# Changing a nanobody against a Stenotrophomonas response regulator

Target, a two-component system response regulator from Stenotrophomonas: MSTPIRVLLVEDQEDLRELLADVIQGAGAEVRTAETANAAMALLREGYRCDVLFSDIHMPGTLSGADLASYVQRTLPEATVILASGHPRFQLAPLPAGTLFLQKPFRLNQFMELIQPRA

Starting nanobody, numbered sequentially along its chain: QVQLVESGGGLVQPGGSLRLSCAASGSTLDNYLVGWYRQAPGEQRESVASMFRDVPIYYADSVKGRFTISRDNAKNTVALQMNSLKPEDTAVYYCHAERYSRGEYPDYWGQGTQVTVSS

Predicted complex (target, then binder):
Amino acid sequence: MSTPIRVLLVEDQEDLRELLADVIQGAGAEVRTAETANAAMALLREGYRCDVLFSDIHMPGTLSGADLASYVQRTLPEATVILASGHPRFQLAPLPAGTLFLQKPFRLNQFMELIQPRA
Amino acid sequence: QVQLVESGGGLVQPGGSLRLSCAASGSTLDNYLVGWYRQAPGEQRESVASMFRDVPIYYADSVKGRFTISRDNAKNTVALQMNSLKPEDTAVYYCHAERYSRGEYPDYWGQGTQVTVSS
């Protein structure tokens, strides 16, 4: 008996968020969305557990995707953490160790390979 | 199975305009992430613009404010209006469509149309 993976998807652009959520659900995973890192942090602090965090690094609000990544790695050490940005990796401050990075724009197959890689 | 055919490329002077069109057959593009890519000689193919349903979701920084992606569902076409063209826009432009369905990532490319901006 396999349980679906649970993905916390954090993306402030509504249409991209809906597209990616549809893709995750279509792959048989469960998805929970948030528009900001602050909203996502609230879900996590209330006890939501995810197998995968996918988040933009920079969003409106007081928290960043890097803040989410650090929290998830400390509290959910088995979770996969993926951070996304329109900027190339070398232009960003160092990301928390062990995070995966995806530069925008990305193809849907690139996205899903990080979310649900094949063993 | 989707086939994509681009048209509208050509030779134009700097500052001119072109409108590229991509006609799809074999399926409607309603649920596809559609977009335009370009490739100049000796360079990697890069994303220019993309849209999902009726909303543009990405433009490359180099084309923002000059290029507009649009679609016509009745004609099953995707268009790229290119204004204020510059020599650095010279490339082969490709139409692309992708979706996720039942664990597969079908994506389709057109054959490309040449755009040359030269004085």

All structures and binding outcomes here are computed estimates rather than measurements.

## Step 1

Q: What happens on changing the binder's glutamate 98 to valine?

A: The result is a far poorer predicted binder. Glu98, in CDR3, rests against target Leu108 and hydrogen-bonds to its backbone. Valine's side chain cannot make that bond, which may be why the variant has no reliable placement.

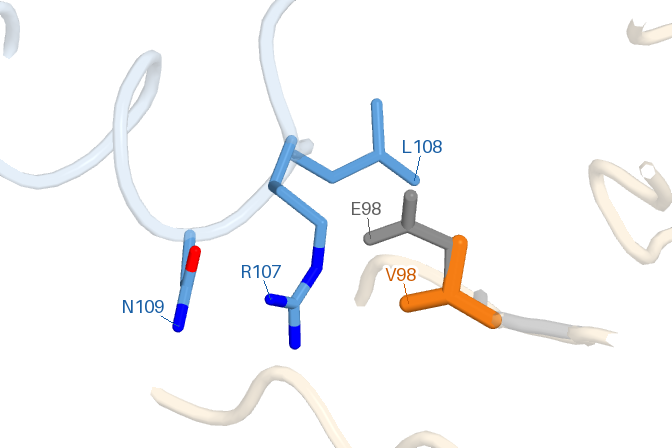
Glutamate 98 to valine, overlaid on the earlier pose, with the old side chain gray, the new one orange and target Arg107, Leu108 and Asn109 blue. These views use one predicted model apiece and draw its polar contacts as dashes; the text counts only contacts that most of the models share.

## Step 2

Q: What about valine 55 to serine with tyrosine 100 to phenylalanine?

A: This better predicted binder becomes the current lead. Ser55, in CDR2, adds a hydrogen bond to target Asp15, while Phe100, in CDR3, keeps tyrosine's contacts with target Val23, Gly26 and Ala27. Binder Glu98 also gains a salt bridge to target Arg107. Either change could be responsible.

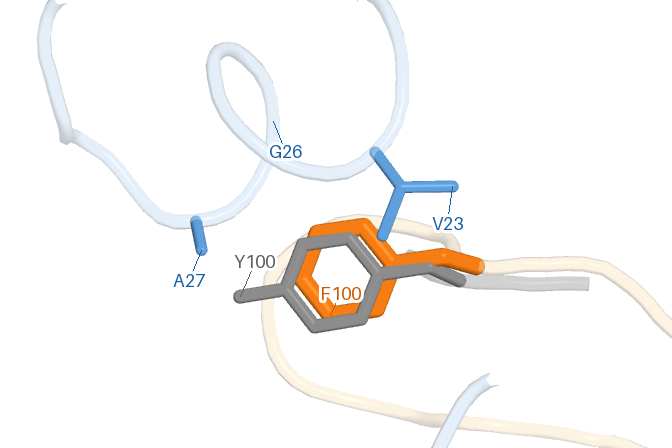
Tyrosine 100 to phenylalanine, beside target Val23, Gly26 and Ala27.

## Step 3

Q: How does glutamate 98 to aspartate fare?

A: It makes a much poorer predicted binder, with no dependable pose. Aspartate keeps the charge but is one carbon shorter, so reaching both target Arg107 and the Leu108 backbone probably takes glutamate's length.

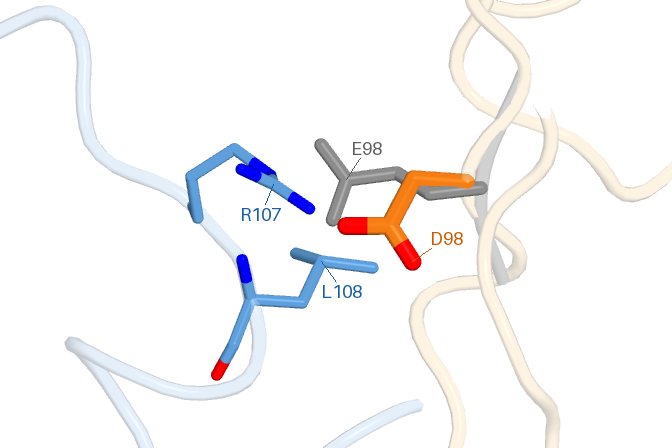
Glutamate 98 to aspartate, overlaid on the earlier pose near target Arg107 and Leu108.

## Step 4

Q: What comes of glycine 103 to tyrosine plus tyrosine 105 to methionine?

A: A far poorer predicted binder emerges. In CDR3, Gly103 only grazes target Gly26, whereas Tyr105 lies against target Leu108, Asn109 and Met112. Losing that ring is a plausible cause, but the changes come together and the new contacts are uncertain.

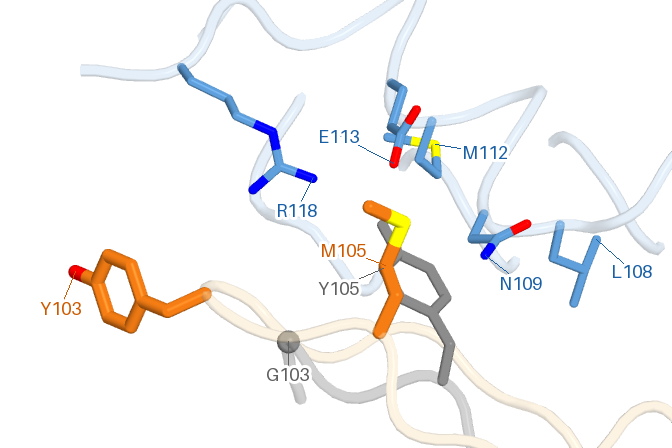
Tyrosine 105 to methionine and glycine 103 to tyrosine, with target Leu108, Asn109, Met112, Glu113 and Arg118.

## Step 5

Q: What does aspartate 54 to arginine do?

A: It gives a far better predicted binder, now the current lead. Asp54, in CDR2, has no steady contact. Arg54 forms salt bridges with target Glu14 and Asp15, and both it and Ser55 gain backbone hydrogen bonds to Asp15. A positive charge likely suits this acidic patch better than a negative one.

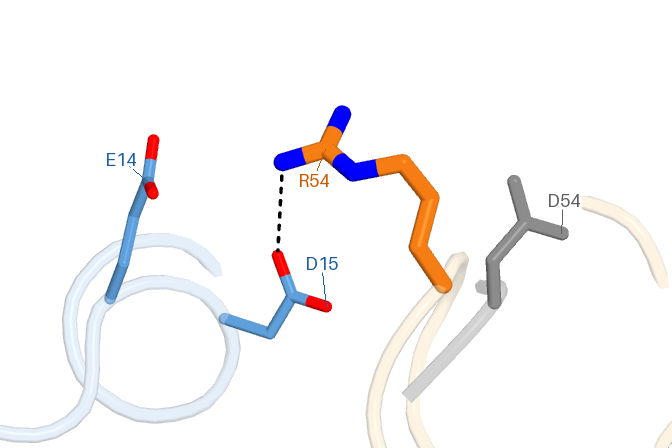
Aspartate 54 to arginine, beside target Glu14 and Asp15.

## Step 6

Q: And tyrosine 58 to glutamine with tyrosine 105 to asparagine?

A: The variant is a much poorer predicted binder and cannot be placed reliably. Binder Tyr58 sits against target Pro105, and binder Tyr105 against the target helix carrying Leu108. Small amides probably replace these rings badly, though their separate effects are unknown.

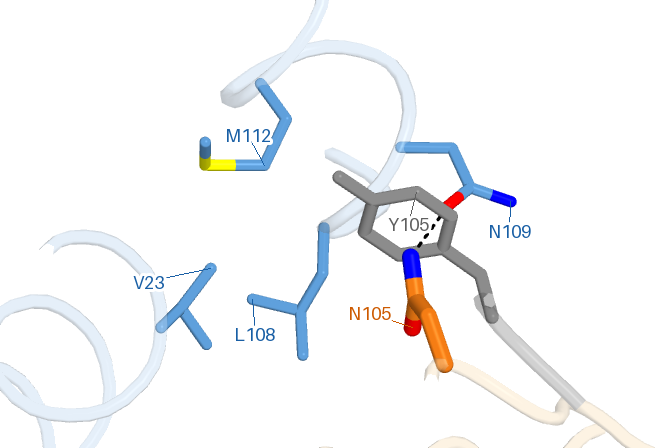
Tyrosine 105 to asparagine, with target Val23, Leu108, Asn109 and Met112.

## Step 7

Q: What follows from arginine 53 to histidine, isoleucine 57 to asparagine and glutamate 98 to aspartate?

A: Together they yield a far poorer predicted binder of uncertain pose. In the current lead, Arg53 forms salt bridges with target Glu18 and Asp22, and Ile57 touches target Gln13 and Leu16. Those contacts may matter, but step 3 suggests Asp98 alone could explain the decline.

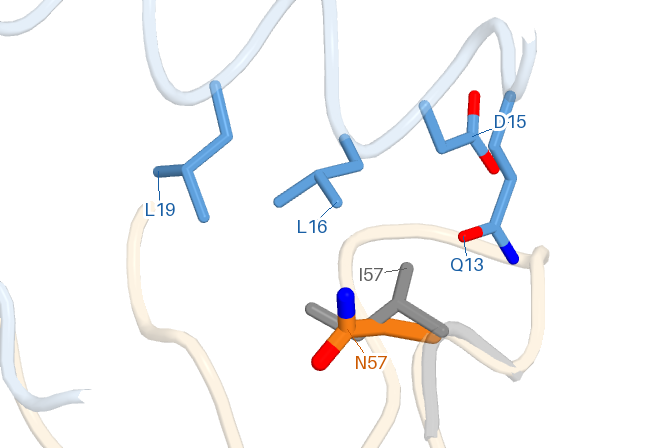
Isoleucine 57 to asparagine, overlaid on the earlier pose near target Gln13, Asp15, Leu16 and Leu19.

## Step 8

Q: How do phenylalanine 52 to valine and phenylalanine 100 to serine turn out?

A: This is a poorer predicted binder. Val52 still meets target Asp15 and Leu19, but Ser100 reaches only target Val23, and binder Arg54 loses its salt bridges. The smaller side chains may cover the target helix less fully.

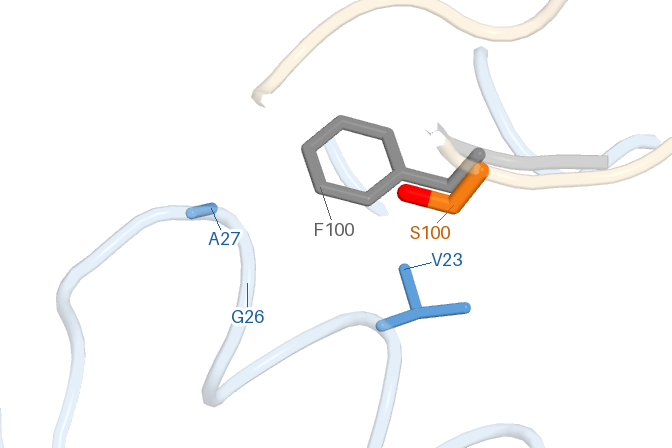
Phenylalanine 100 to serine, beside target Val23, Gly26 and Ala27.

## Step 9

Q: What is the effect of isoleucine 57 to leucine?

A: It is a comparable predicted binder, so the current lead stays. Both isomers rest on target Gln13 and Leu16. Binder Leu33 gains contact with target Leu108, while binder Arg54 loses its bridge to Glu14.

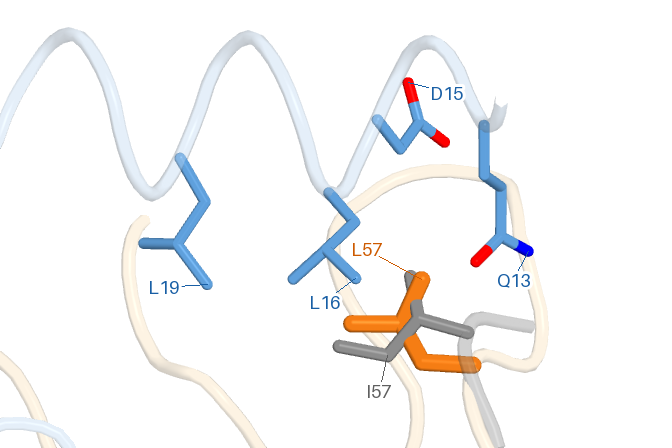
Isoleucine 57 to leucine, with target Gln13, Asp15, Leu16 and Leu19.

## Step 10

Q: What about phenylalanine 100 to leucine with aspartate 107 to glutamate?

A: The pair makes a poorer predicted binder. Leu100 keeps target Val23 but trades Gly26 and Ala27 for Leu19 and Leu108. Binder Glu107 preserves the salt bridge to target Arg107, while binder Arg54 loses its Glu14 bridge and its backbone bond to Asp15. Either change may shift the fit.

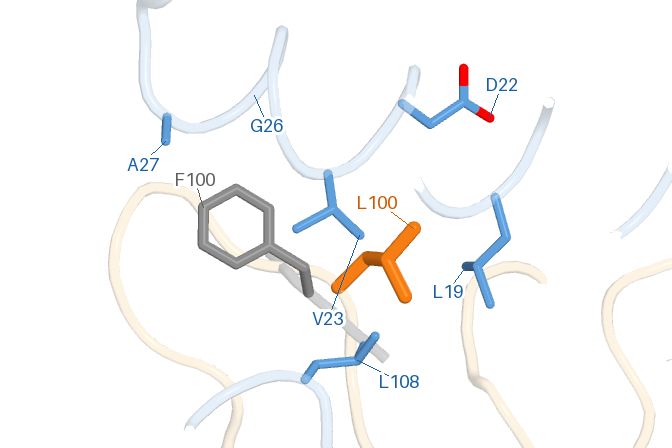
Phenylalanine 100 to leucine, among target Leu19, Val23, Gly26, Ala27 and Leu108.

## Step 11

Q: How does arginine 102 to glycine fare?

A: A much poorer predicted binder results. Neither residue steadily touches the target, so local contacts do not explain it. Binder Arg54 loses its bonds to target Glu14 and Asp15, hinting at an indirect effect.

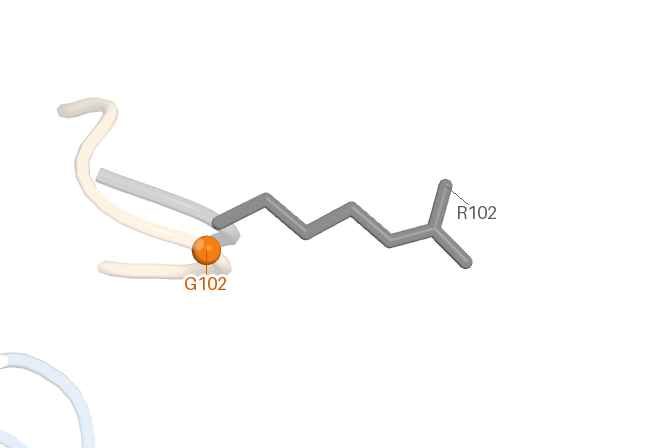
Arginine 102 to glycine, with no target residue close enough to draw.

## Step 12

Q: What happens with tyrosine 58 to proline and glutamate 98 to valine?

A: The design is a far poorer predicted binder, with no trustworthy placement. It gives up the aromatic ring on target Pro105 and the carboxylate that engages target Arg107 and Leu108. Val98 is damaging alone in step 1, so proline's share is unclear.

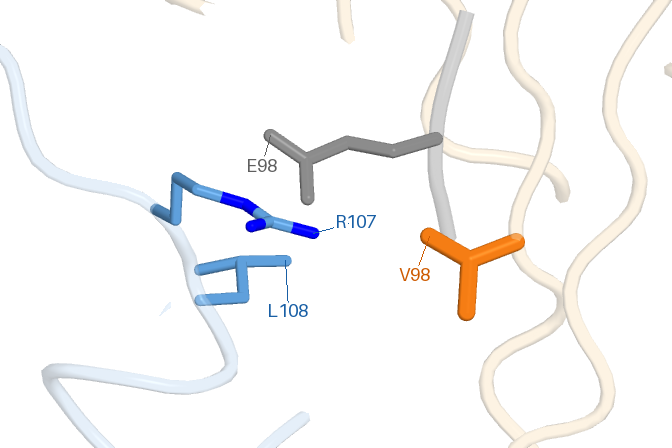
Glutamate 98 to valine, beside target Arg107 and Leu108.

## Step 13

Q: What comes of isoleucine 57 to leucine, arginine 102 to glycine and glycine 103 to arginine?

A: The combination is a better predicted binder and becomes the current lead. Leu57 keeps target Leu16 but not Gln13, and Gly102 brushes target Gly26 and Ala27. Where Gly103 has no steady contact, Arg103 lies against target Ala27 and Arg118 and hydrogen-bonds to Gln116. It also makes a backbone hydrogen bond with Arg118, despite their like charges.

Binder Arg54 loses its salt bridges. Since Leu57 alone is neutral and Gly102 alone harmful, Arg103 probably drives the gain, though it is never tried by itself.

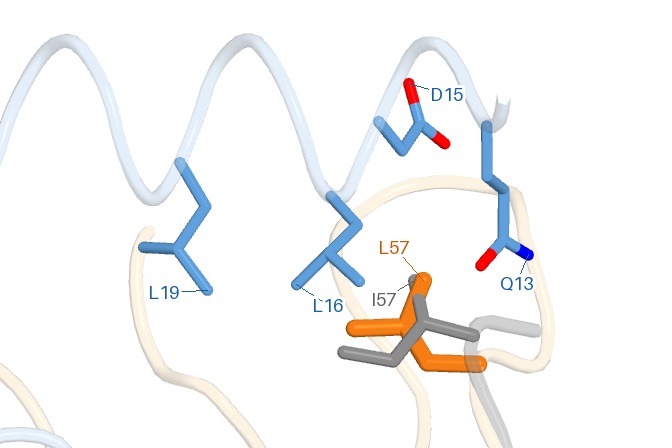
Isoleucine 57 to leucine, near target Gln13, Asp15, Leu16 and Leu19.

## Step 14

Q: And leucine 33 to proline with phenylalanine 100 to leucine?

A: They produce a much poorer predicted binder. Pro33, in CDR1, still touches target Leu19, but Leu100 loses phenylalanine's hold on target Asp22 and Val23, and binder His96 leaves target Arg107. The missing ring, proline's backbone constraint or both may be at fault.

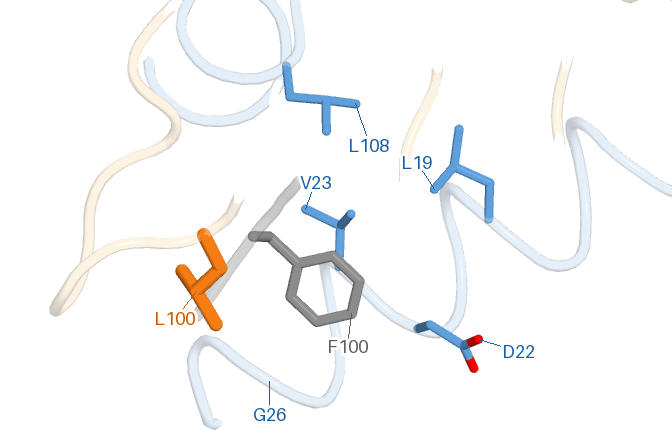
Phenylalanine 100 to leucine, with target Leu19, Asp22, Val23, Gly26 and Leu108.

## Step 15

Q: What does tyrosine 58 to isoleucine do?

A: It leaves a far poorer predicted binder whose pose is unresolved. Aromatic rings stack well on proline, so target Pro105 may need tyrosine's flat face more than hydrophobic bulk.

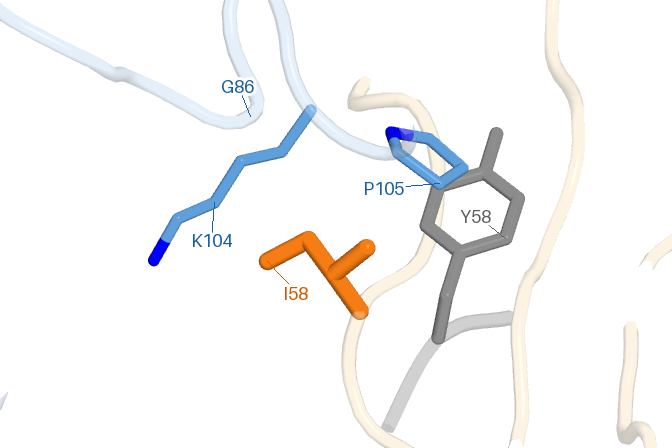
Tyrosine 58 to isoleucine, beside target Gly86, Lys104 and Pro105.

## Step 16

Q: How do aspartate 30 to arginine and serine 101 to arginine turn out?

A: The variant is about as good a predicted binder, and the current lead stands. Neither position holds a steady contact before or after, so the added charges apparently find no partner.

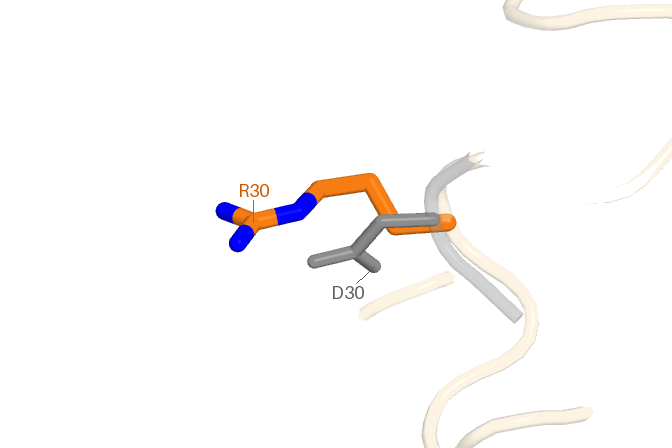
Aspartate 30 to arginine, with no target residue near enough to show.

## Step 17

Q: What follows from phenylalanine 52 to tryptophan, arginine 54 to glutamine and arginine 99 to glutamate?

A: This is a much poorer predicted binder. Trp52 keeps target Leu19 but loses Asp15, while Gln54 and Glu99 lose faint contacts with target Asp15 and Leu108, respectively. Binder Arg53 also loses its Glu18 bridge, and Ser55 its backbone bond to Asp15. Added bulk or reduced positive charge could be responsible.

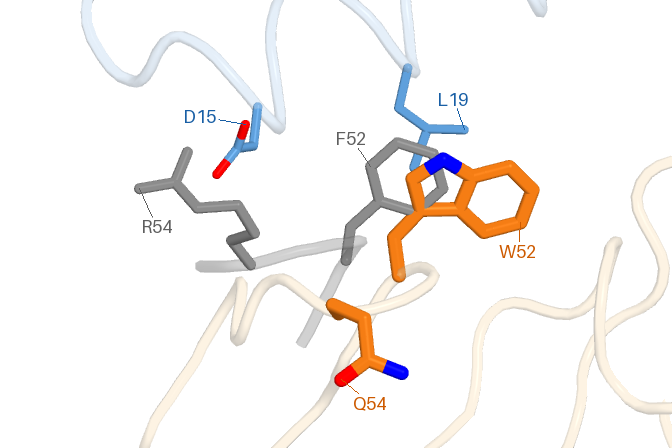
Phenylalanine 52 to tryptophan and arginine 54 to glutamine, with target Asp15 and Leu19.

## What the target wants

The best design comes from step 13 and is a far better predicted binder than the start. It carries Arg54, Ser55, Leu57, Phe100, Gly102 and Arg103.

Final sequence: QVQLVESGGGLVQPGGSLRLSCAASGSTLDNYLVGWYRQAPGEQRESVASMFRRSPLYYADSVKGRFTISRDNAKNTVALQMNSLKPEDTAVYYCHAERFSGREYPDYWGQGTQVTVSS

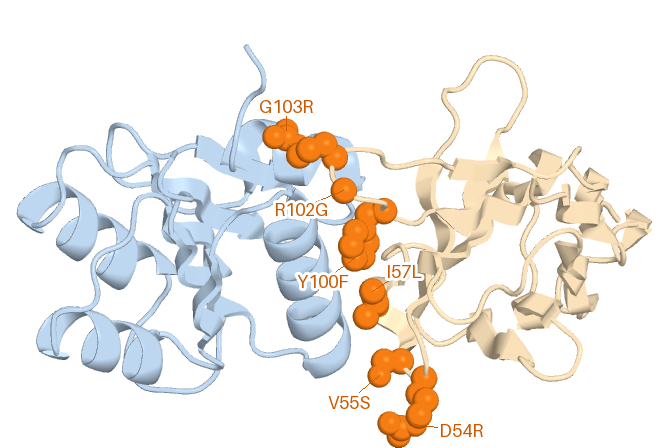
The final complex, with the target pale blue, the binder pale orange and side chains that differ from the start as orange spheres.

The predictions most clearly favor glutamate at binder position 98, reaching target Arg107 and the Leu108 backbone, and tyrosine at 58, on target Pro105. Combined changes also suggest keeping binder Phe52 and Phe100 along the target helix bearing Leu19 and Val23, and binder Tyr105 against target Leu108 and Met112.

Near the target's acidic Asp15 and Glu18, they favor positive or hydrogen-bonding side chains: Arg53, Arg54 and Ser55, although Arg54 ends with little direct contact. Position 57 accepts isoleucine or leucine, and Arg103, alongside Gly102, extends the interface to target Gln116 and Arg118.

They argue against shortening or neutralizing Glu98, replacing the interface rings with smaller side chains, leaving an acid at 54, and introducing Gly102 on its own.